Interviewer: The target is a glutathione S-transferase UstS-like C-terminal domain-containing protein from Clonostachys: MSTDNTITFFDIPTKEPKTCWSFNTWRDYKTEWVSSLRETLRRLTADTVQIEYPDLKPTFEPHLPPNEMAGGIYTAPTIRLPDGTYIMDSKHISALLEEKYPEPSIHLDPKLYARLIEQLKGGMGSLTTVYVTQVPARLLSQRSVEFFKKTREEMLGMALEEYAKSIPRDEAFAKAVPYLRKITEMLQEKEGPFFKGEQVSYTDFVWAGVLLFFKVQGDETFEDFMESTGDRTVHEKFLEALSPWTKRHD

The starting binder is a nanobody, numbered sequentially: EVQLVESGGGLVQPGGSLRLSCAASGRTFGIGYMGWFRQAPGQEREFVALILWINDATDYSDSAKGRFTISRDNAKNTVYLQMNSLKPEDTGVYFCAADDLSFMFKTYWGQGTQVTVSS

A model of the two together, with the target as the first chain:
């Protein structure tokens, strides 16, 4: 078979132009891309198949049980390995690919990673009321909007629009500021554009995924997010330096 | 949603060993790393060890490094803390924590397991 060395990534795109939007996919796709770029790339190709939320179950049900970790539903991203094996759940996918394709190194520093995650909990937690309605309204096709809203409303116990109004937009960004400014400080601790200075690492892919997630939501949202960091130039230089790893938007 | 259940605590003499376990259940989708924290009476909860899901990378507090080993079993969603050369200063309630890196960015905590090191 001509696809013996192909990994297929199934993920949900934006409506138009069809592109990646999820920070989990940005983070894991970029990590997987970097992880697979050395000698193993000579034997492995990564393809993206774009899929809508309602199509997850009929597409994967013949090949997989539901994702019990997600409450018994079918999820994206899901991958198909060259041997035809399907693997669902982004966390499981990332761990498997890192184990199977450990080179090139993602240079992960667990302490630095945990520091970033601590700030993201505060920052992203504060901004949930902003992006929870922007994702379906601005990014998803109509076929996926209904599924997204239903599942998130079940998680929240209330309508998305009601949840979004519970914290005014300006207040949500104001609450995120101290956490995002801490991230800016973290990028400045070492000389160079990345958290580890001149050495790119998985921690950089995590932050890039967050930045790209807000960027895809539109200029207004991205500008407000970048202002909230306290120094947009630091993050603009960061993204420019990461451009070799962020070129793939599918 | 996510429940964390610790076990393996107990009373041990100085220099002894214990192995703590933390089993995660429920909607564990999105958990990116798990770790152990401890709290002595009258003290703040302090970091002990963590392990990342992506490549089993670990980090330890200064007091744990060299004596404790964190590990995990992916098939069971379980994290272990092997504690060797225990000291009275290690006495406290040991809590398992899991950070959910999904859409909501939450931290989940177990109820804790008591570790007592005394002669």
């Amino acid at each position: 078979m001509s696809t013996d060395n192909t990994i297929t990534f199934f993920d949900i795109p934006t409506k138009e132009p069809k592109t990646c939007w999820s920070f989990n996919t940005w983070r894991d796709y970029k990590t997987e891309w970097v992880s697979s770029l050395r000698e193993t790339l000579r034997r492995l190709t990564a393809d993206t198949v774009q899929i809508e939320y309602p199509d997850l179950k009929p597409t994967f049900e013949p090949h997989l049980p539901p994702n019990e970790m997600a409450g018994g539903i079918y999820t994206a991203p899901t991958i198909r390995l060259p041997d035809g094996t399907y693997i669902m759940d982004s966390k499981h996918i990332s761990a498997l690919l890192e184990e199977k394709y450990p080179e090139p190194s993602i240079h992960l520093d667990p302490k630095l990673y945990a520091r970033l995650i601590e700030q993201l909990k505060g920052g992203m937690g504060s901004l949930t009321t902003v992006y929870v309605t922007q994702v379906p309204a601005r990014l998803l096709s109509q076929r996926s909007v209904e599924f997204f809203k239903k599942t998130r409303e079940e998680m929240l116990g209330m309508a998305l629009e009601e949840y979004a109004k519970s914290i005014p937009r300006d207040e949500a960004f104001a609450k995120a500021v101290p956490y995002l400014r801490k991230i800016t400080e973290m990028l400045q601790e070492k000389e160079g554009p990345f958290f580890k200075g001149e050495q790119v690492s998985y921690t950089d892919f995590v932050w890039a995924g967050v930045l790209l997630f807000f960027k895809v939501q539109g200029d207004e949202t991205f500008e407000d997010f970048m202002e909230s960091t306290g120094d947009r130039t630091v993050h603009e230089k960061f993204l420019e330096a990461l451009s070799p790893w962020t070129k793939r938007h599918d | 949603e996510v429940q964390l259940v610790e076990s393996g605590g107990g009373l041990v003499q100085p220099g002894g060993s214990l192995r703590l376990s933390c089993a995660a259940s429920g909607r564990t989708f999105g958990i990116g790393y798990m770790g152990w924290f401890r709290q002595a009476p009258g003290q703040e909860r302090e970091f002990v060890a963590l392990i990342l899901w992506i490549n089993d990378a670990t980090d330890y507090s200064d007091s744990a490094k060299g004596r404790f080993t964190i590990s995990r079993d992916n098939a069971k969603n379980t994290v272990y803390l092997q504690m060797n050369s225990l000291k009275p200063e290690d006495t406290g309630v040991y809590f398992c924590a899991a950070d959910d890196l999904s859409f909501m960015f939450k931290t989940y905590w177990g109820q804790g397991t008591q570790v007592t090191v005394s002669s």

How does it sit?

Designer: The binder's CDR1 pairs backbones with the target's M69. CDR2 lies against target residues including L108, P110 and Y113, and CDR3 reaches across helices carrying F23, K121 and M124. The structures are computed, and every verdict reflects a predicted interface score, with no affinity measured.

Interviewer: The first candidate has Y to R at position 33, in CDR1. What happens?

Designer: It is expected to be a much weaker binder, so the start stays. Tyrosine rests on the target's Y113 and I117, whereas arginine yields no reliable pose. A charge probably suits that nonpolar surface poorly.

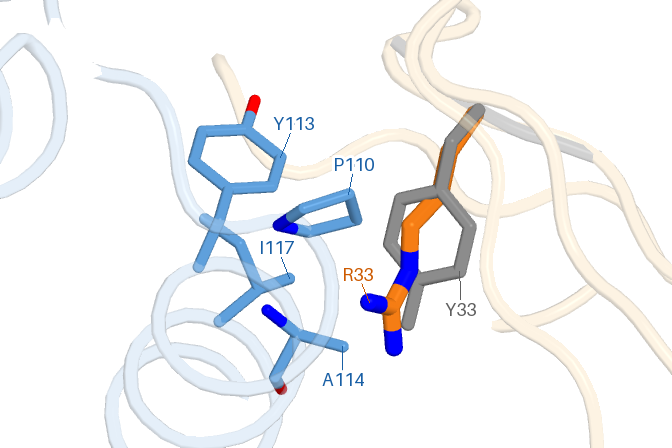
Y to R at position 33, overlaid on the earlier pose near target Y113 and I117, with the old side chain gray, the new orange and target residues blue. In every panel, a dashed line is a polar contact in that particular model; the text follows the consensus of the predictions, so the two can differ.

Interviewer: And L to E at position 52, in CDR2?

Designer: The modelled interaction gets far weaker, and we keep leucine. It nestles against the target's L108, P110 and Y113, where burying a carboxylate is likely costly. The glutamate variant cannot be placed with confidence.

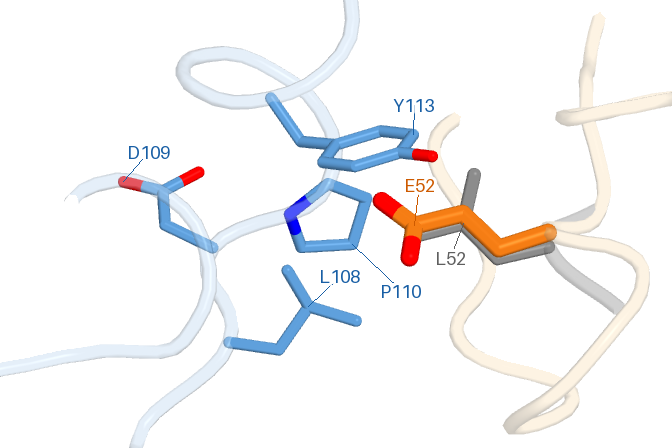
L to E at position 52, overlaid on the earlier pose near target L108, P110 and Y113.

Interviewer: What about L to I at position 52?

Designer: That scores above the start and becomes the running best. Isoleucine meets the same target residues, and the binder's D59 gains a salt bridge to target K111. Its branching may seat the loop better.

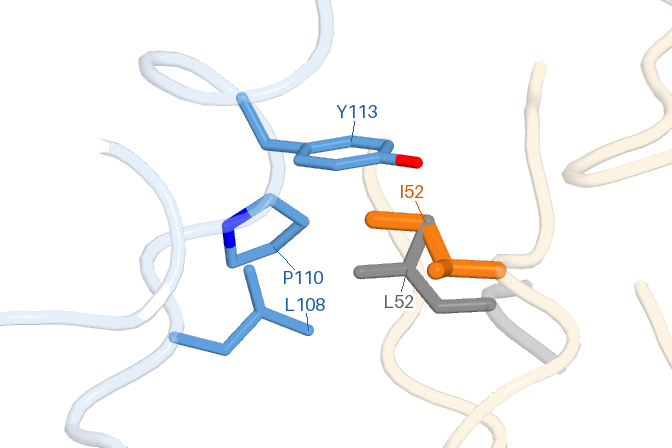
L to I at position 52, with target L108, P110 and Y113.

Interviewer: In CDR3, what does S to G at position 102 do?

Designer: It scores about level with the running best, so serine stays. Serine's backbone hydrogen-bonds to target N24, which glycine only grazes. That bond seems dispensable here.

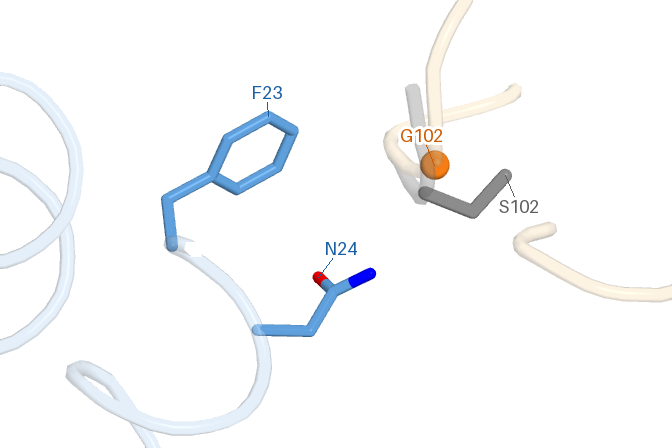
S to G at position 102, beside target F23 and N24.

Interviewer: How about L to I at position 101 with F to N at position 103?

Designer: The pair scores far below the running best and is dropped. No dependable pose emerges. The binder's L101 touches target I117, and its F103 lies against target Y131, V132, V135 and F148. Losing that ring could be costly, but neither mutation is isolated.

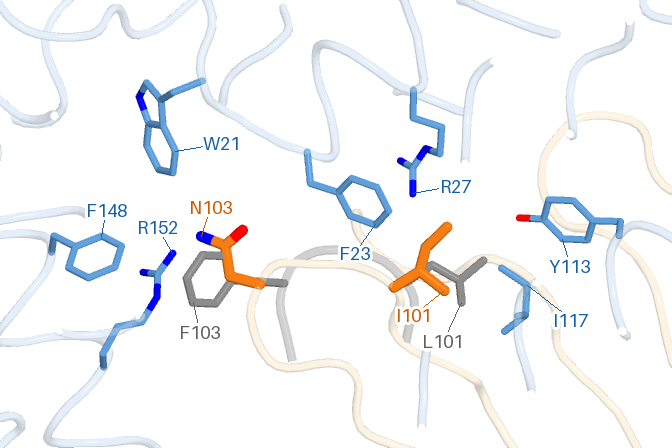
L to I at position 101 and F to N at position 103, with target residues including I117 and F148.

Interviewer: And F to W at position 105, also in CDR3?

Designer: The modelled interaction gets stronger, making this the running best. Tryptophan keeps phenylalanine's contacts with target F23, L120 and M124 and adds K121. The larger ring plausibly fills this mostly hydrophobic site more completely.

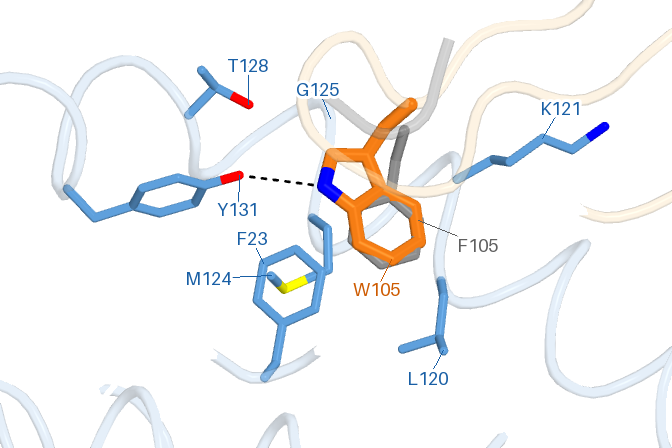
F to W at position 105, among target F23, L120, K121 and M124.

Interviewer: What comes of F to H at position 29, in CDR1, plus K to N at position 106, in CDR3?

Designer: We expect a much weaker binder, and keep neither. Histidine preserves phenylalanine's contacts with target M69 and A70, while asparagine loses lysine's faint touch on target K121. The binder's R27 also loses its salt bridge to target E154. The blame cannot be assigned to either mutation.

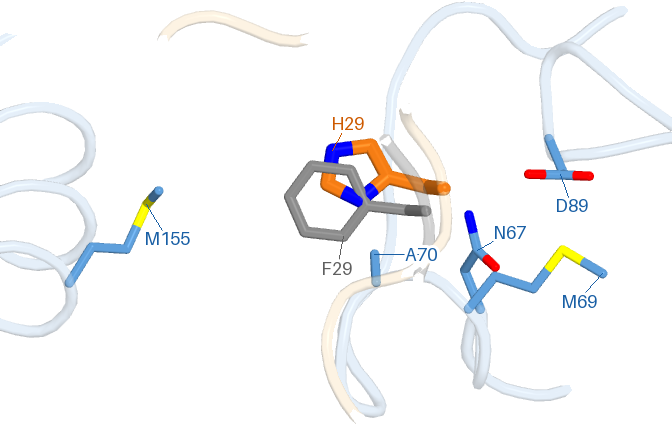
F to H at position 29, near target M69 and A70.

Interviewer: And F to D at position 29 with W to V at position 53, in CDR2?

Designer: The predicted interaction is essentially unchanged, and the running best stands. Aspartate still meets target M69 and A70, and valine still meets target K91. Neither ring looks essential, though opposing effects could cancel.

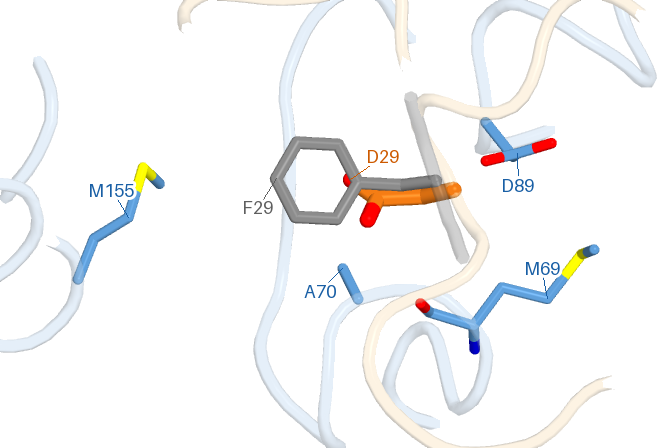
F to D at position 29, near target M69, A70 and D89.

Interviewer: What about I to N at position 54, in CDR2?

Designer: It scores below the running best and is discarded. Isoleucine fits against target S94, I106 and Y202. Asparagine trades that for a hydrogen bond to target D28, apparently too little to repay the lost packing.

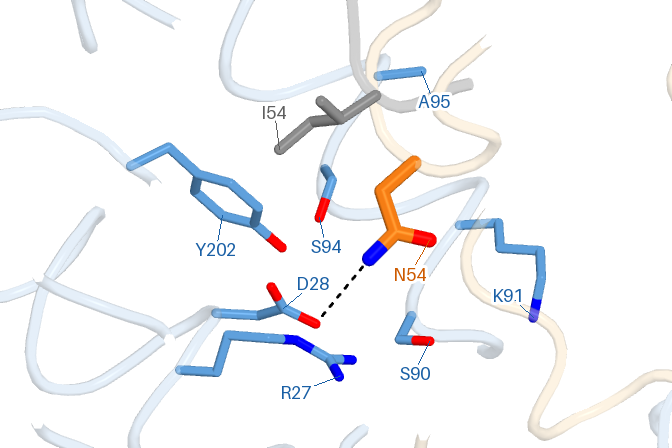
I to N at position 54, with target D28, S94 and Y202.

Interviewer: Next door, N to D at position 55?

Designer: The modelled interaction gets weaker, so asparagine remains. It lies against target E98, whereas aspartate contacts target L108 instead. Repulsion between the carboxylates may push it away.

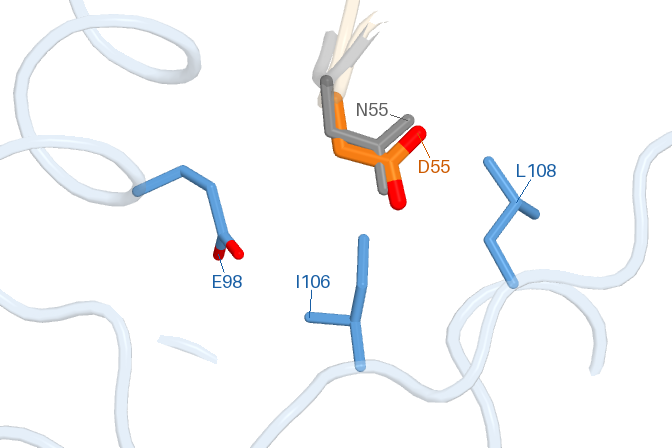
N to D at position 55, with target E98, I106 and L108.

Interviewer: How does F to Y at position 103 fare?

Designer: It is expected to be a weaker binder and is set aside. Phenylalanine now sits among target T128, V132, R152, M155 and L156, and tyrosine retains only R152 and M155. The largely nonpolar pocket may not accommodate a hydroxyl.

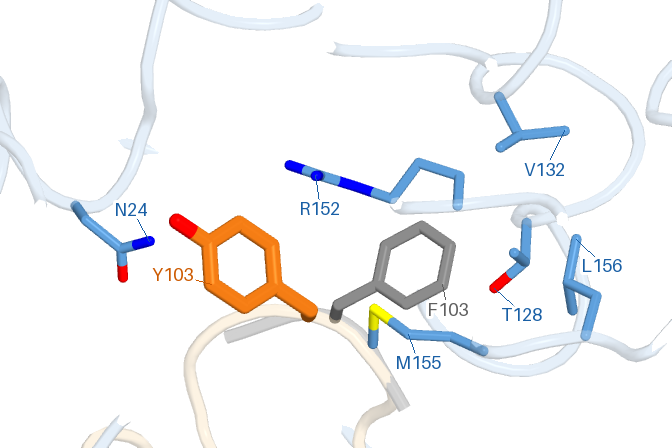
F to Y at position 103, among target T128, V132, R152, M155 and L156.

Interviewer: And F to S at position 29?

Designer: This candidate scores above the running best and replaces it. Serine keeps the backbone hydrogen bond to target M69 and the contacts with M69 and A70. Those unchanged contacts don't explain the gain.

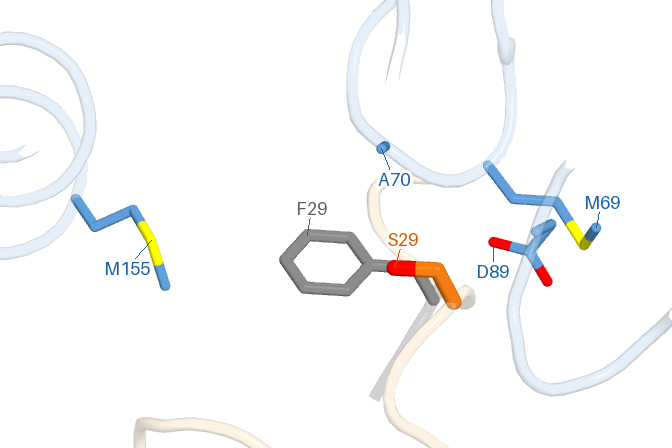
F to S at position 29, near target M69, A70 and D89.

Interviewer: What does G to S at position 26, in CDR1, do?

Designer: We expect a weaker binder, so glycine stays. Glycine skims target E68 and M69, serine only M69, and the binder's R27 loses its hydrogen bond to the backbone of target A70. Glycine's flexibility may help shape this loop.

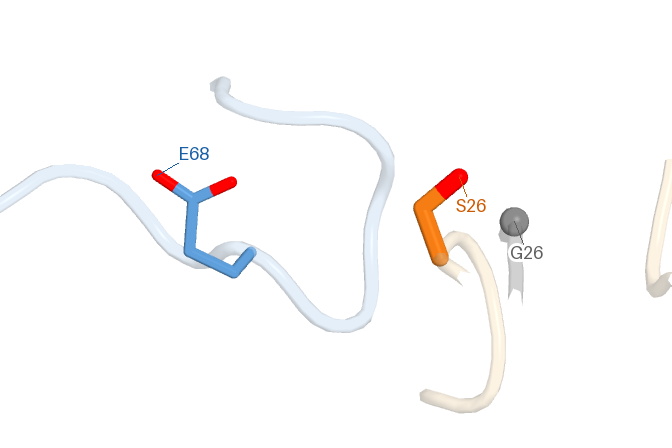
G to S at position 26, beside target E68.

Interviewer: How about I to V at position 52 with L to T at position 101?

Designer: Together they make the modelled interaction stronger, and both enter the running best. Valine still meets target L108, P110 and Y113. Threonine keeps leucine's contact with target I117 and adds a backbone hydrogen bond to the target's R27. The smaller side chains may let the loops settle, but the credit cannot be divided.

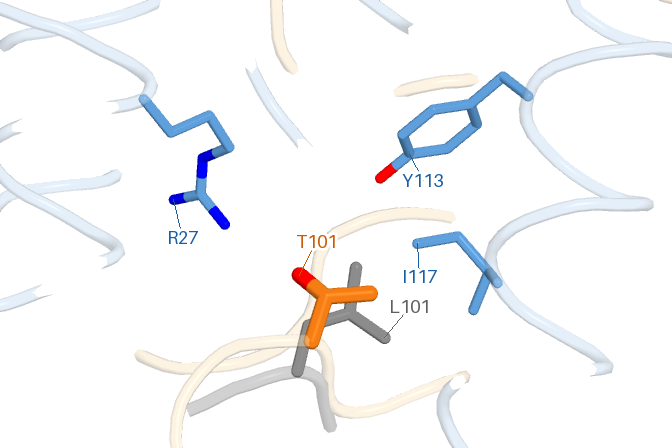
L to T at position 101, with target R27, Y113 and I117.

Interviewer: And A to I at position 57, in CDR2?

Designer: It scores far below the running best, and alanine is retained. Alanine touches target P110. Isoleucine reaches L108 too, but the binder's I54 loses contact with target E98. The extra bulk may displace the loop.

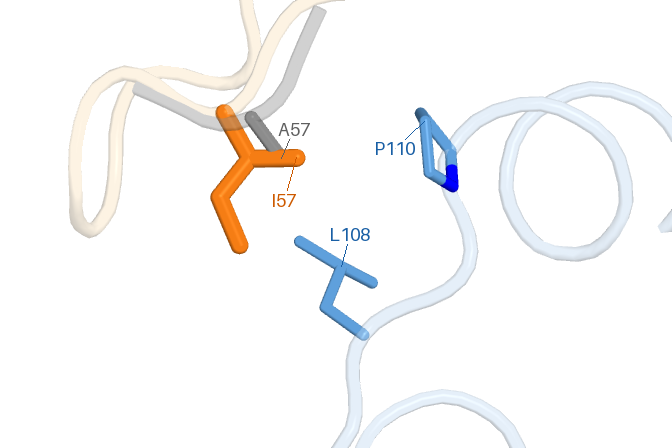
A to I at position 57, against target L108 and P110.

Interviewer: What happens with S to Y at position 29?

Designer: The modelled interaction gets weaker, so we keep serine, which in the running best now hydrogen-bonds to target D89. Tyrosine holds on to target M69 and A70, but merely leans on D89 and bonds to the backbone of target A76. A small hydroxyl side chain may fit this spot better.

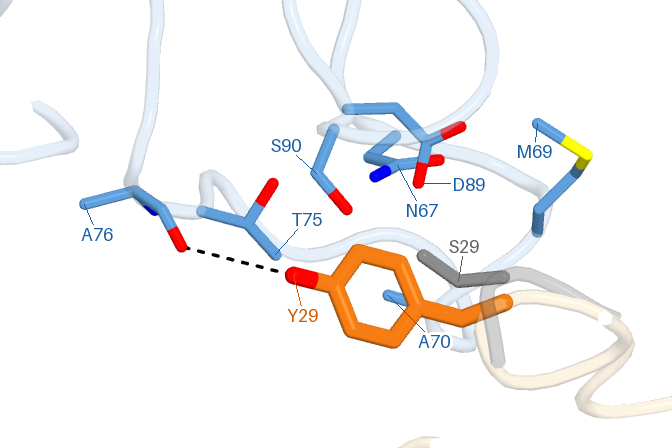
S to Y at position 29, with target M69, A70, A76 and D89.

Interviewer: And D to L at position 99, in CDR3?

Designer: That is expected to be a far weaker binder and is not kept. Aspartate forms a salt bridge with target K121, despite the like charge of target E118 nearby. Leucine offers only nonpolar contact with target I117 and K121, and CDR1's contacts rearrange. The charge pair probably anchors the loop.

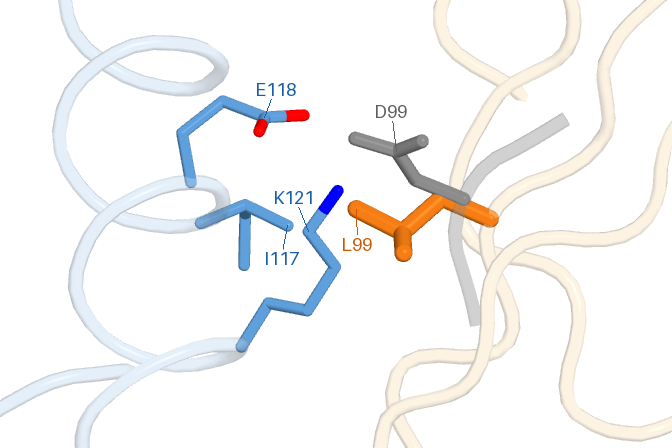
D to L at position 99, with target I117, E118 and K121.

Interviewer: Which design is best overall?

Designer: The one with F to S at position 29, L to V at position 52, L to T at position 101 and F to W at position 105. It scores far above the start, with a confidently predicted interface: EVQLVESGGGLVQPGGSLRLSCAASGRTSGIGYMGWFRQAPGQEREFVALIVWINDATDYSDSAKGRFTISRDNAKNTVYLQMNSLKPEDTGVYFCAADDTSFMWKTYWGQGTQVTVSS

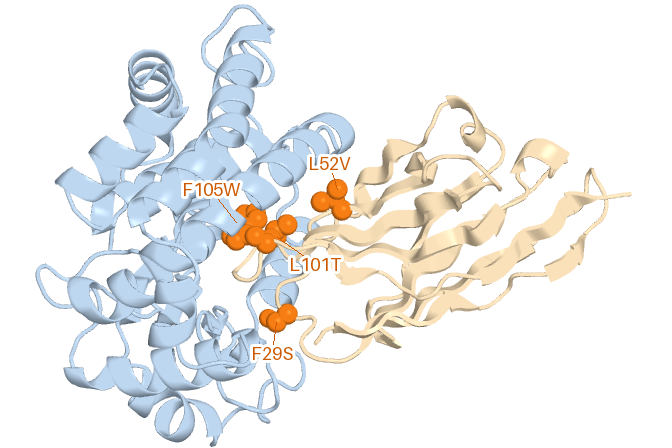
The final complex, with the target pale blue, the binder pale orange and side chains that differ from the start as orange spheres.

Interviewer: What does this target want from a binder?

Designer: The predictions favor aromatic side chains on its nonpolar surfaces: the binder's Y33 against target Y113 and I117, F103 near target V132 and L156, and W105 against target F23, L120 and M124. In CDR2, they favor branched hydrophobic residues at 52 and 54, neutral asparagine at 55 and small alanine at 57. CDR1 does best with glycine at 26 and serine at 29, its backbone paired with target M69. Aspartate at 99 should face target K121, and threonine at 101 works alongside valine at 52.

They disfavor arginine at 33, acids at 52 or 55, asparagine at 54, tyrosine at 29 or 103, added bulk at 57, and trading the salt bridge at 99 for hydrophobic contact.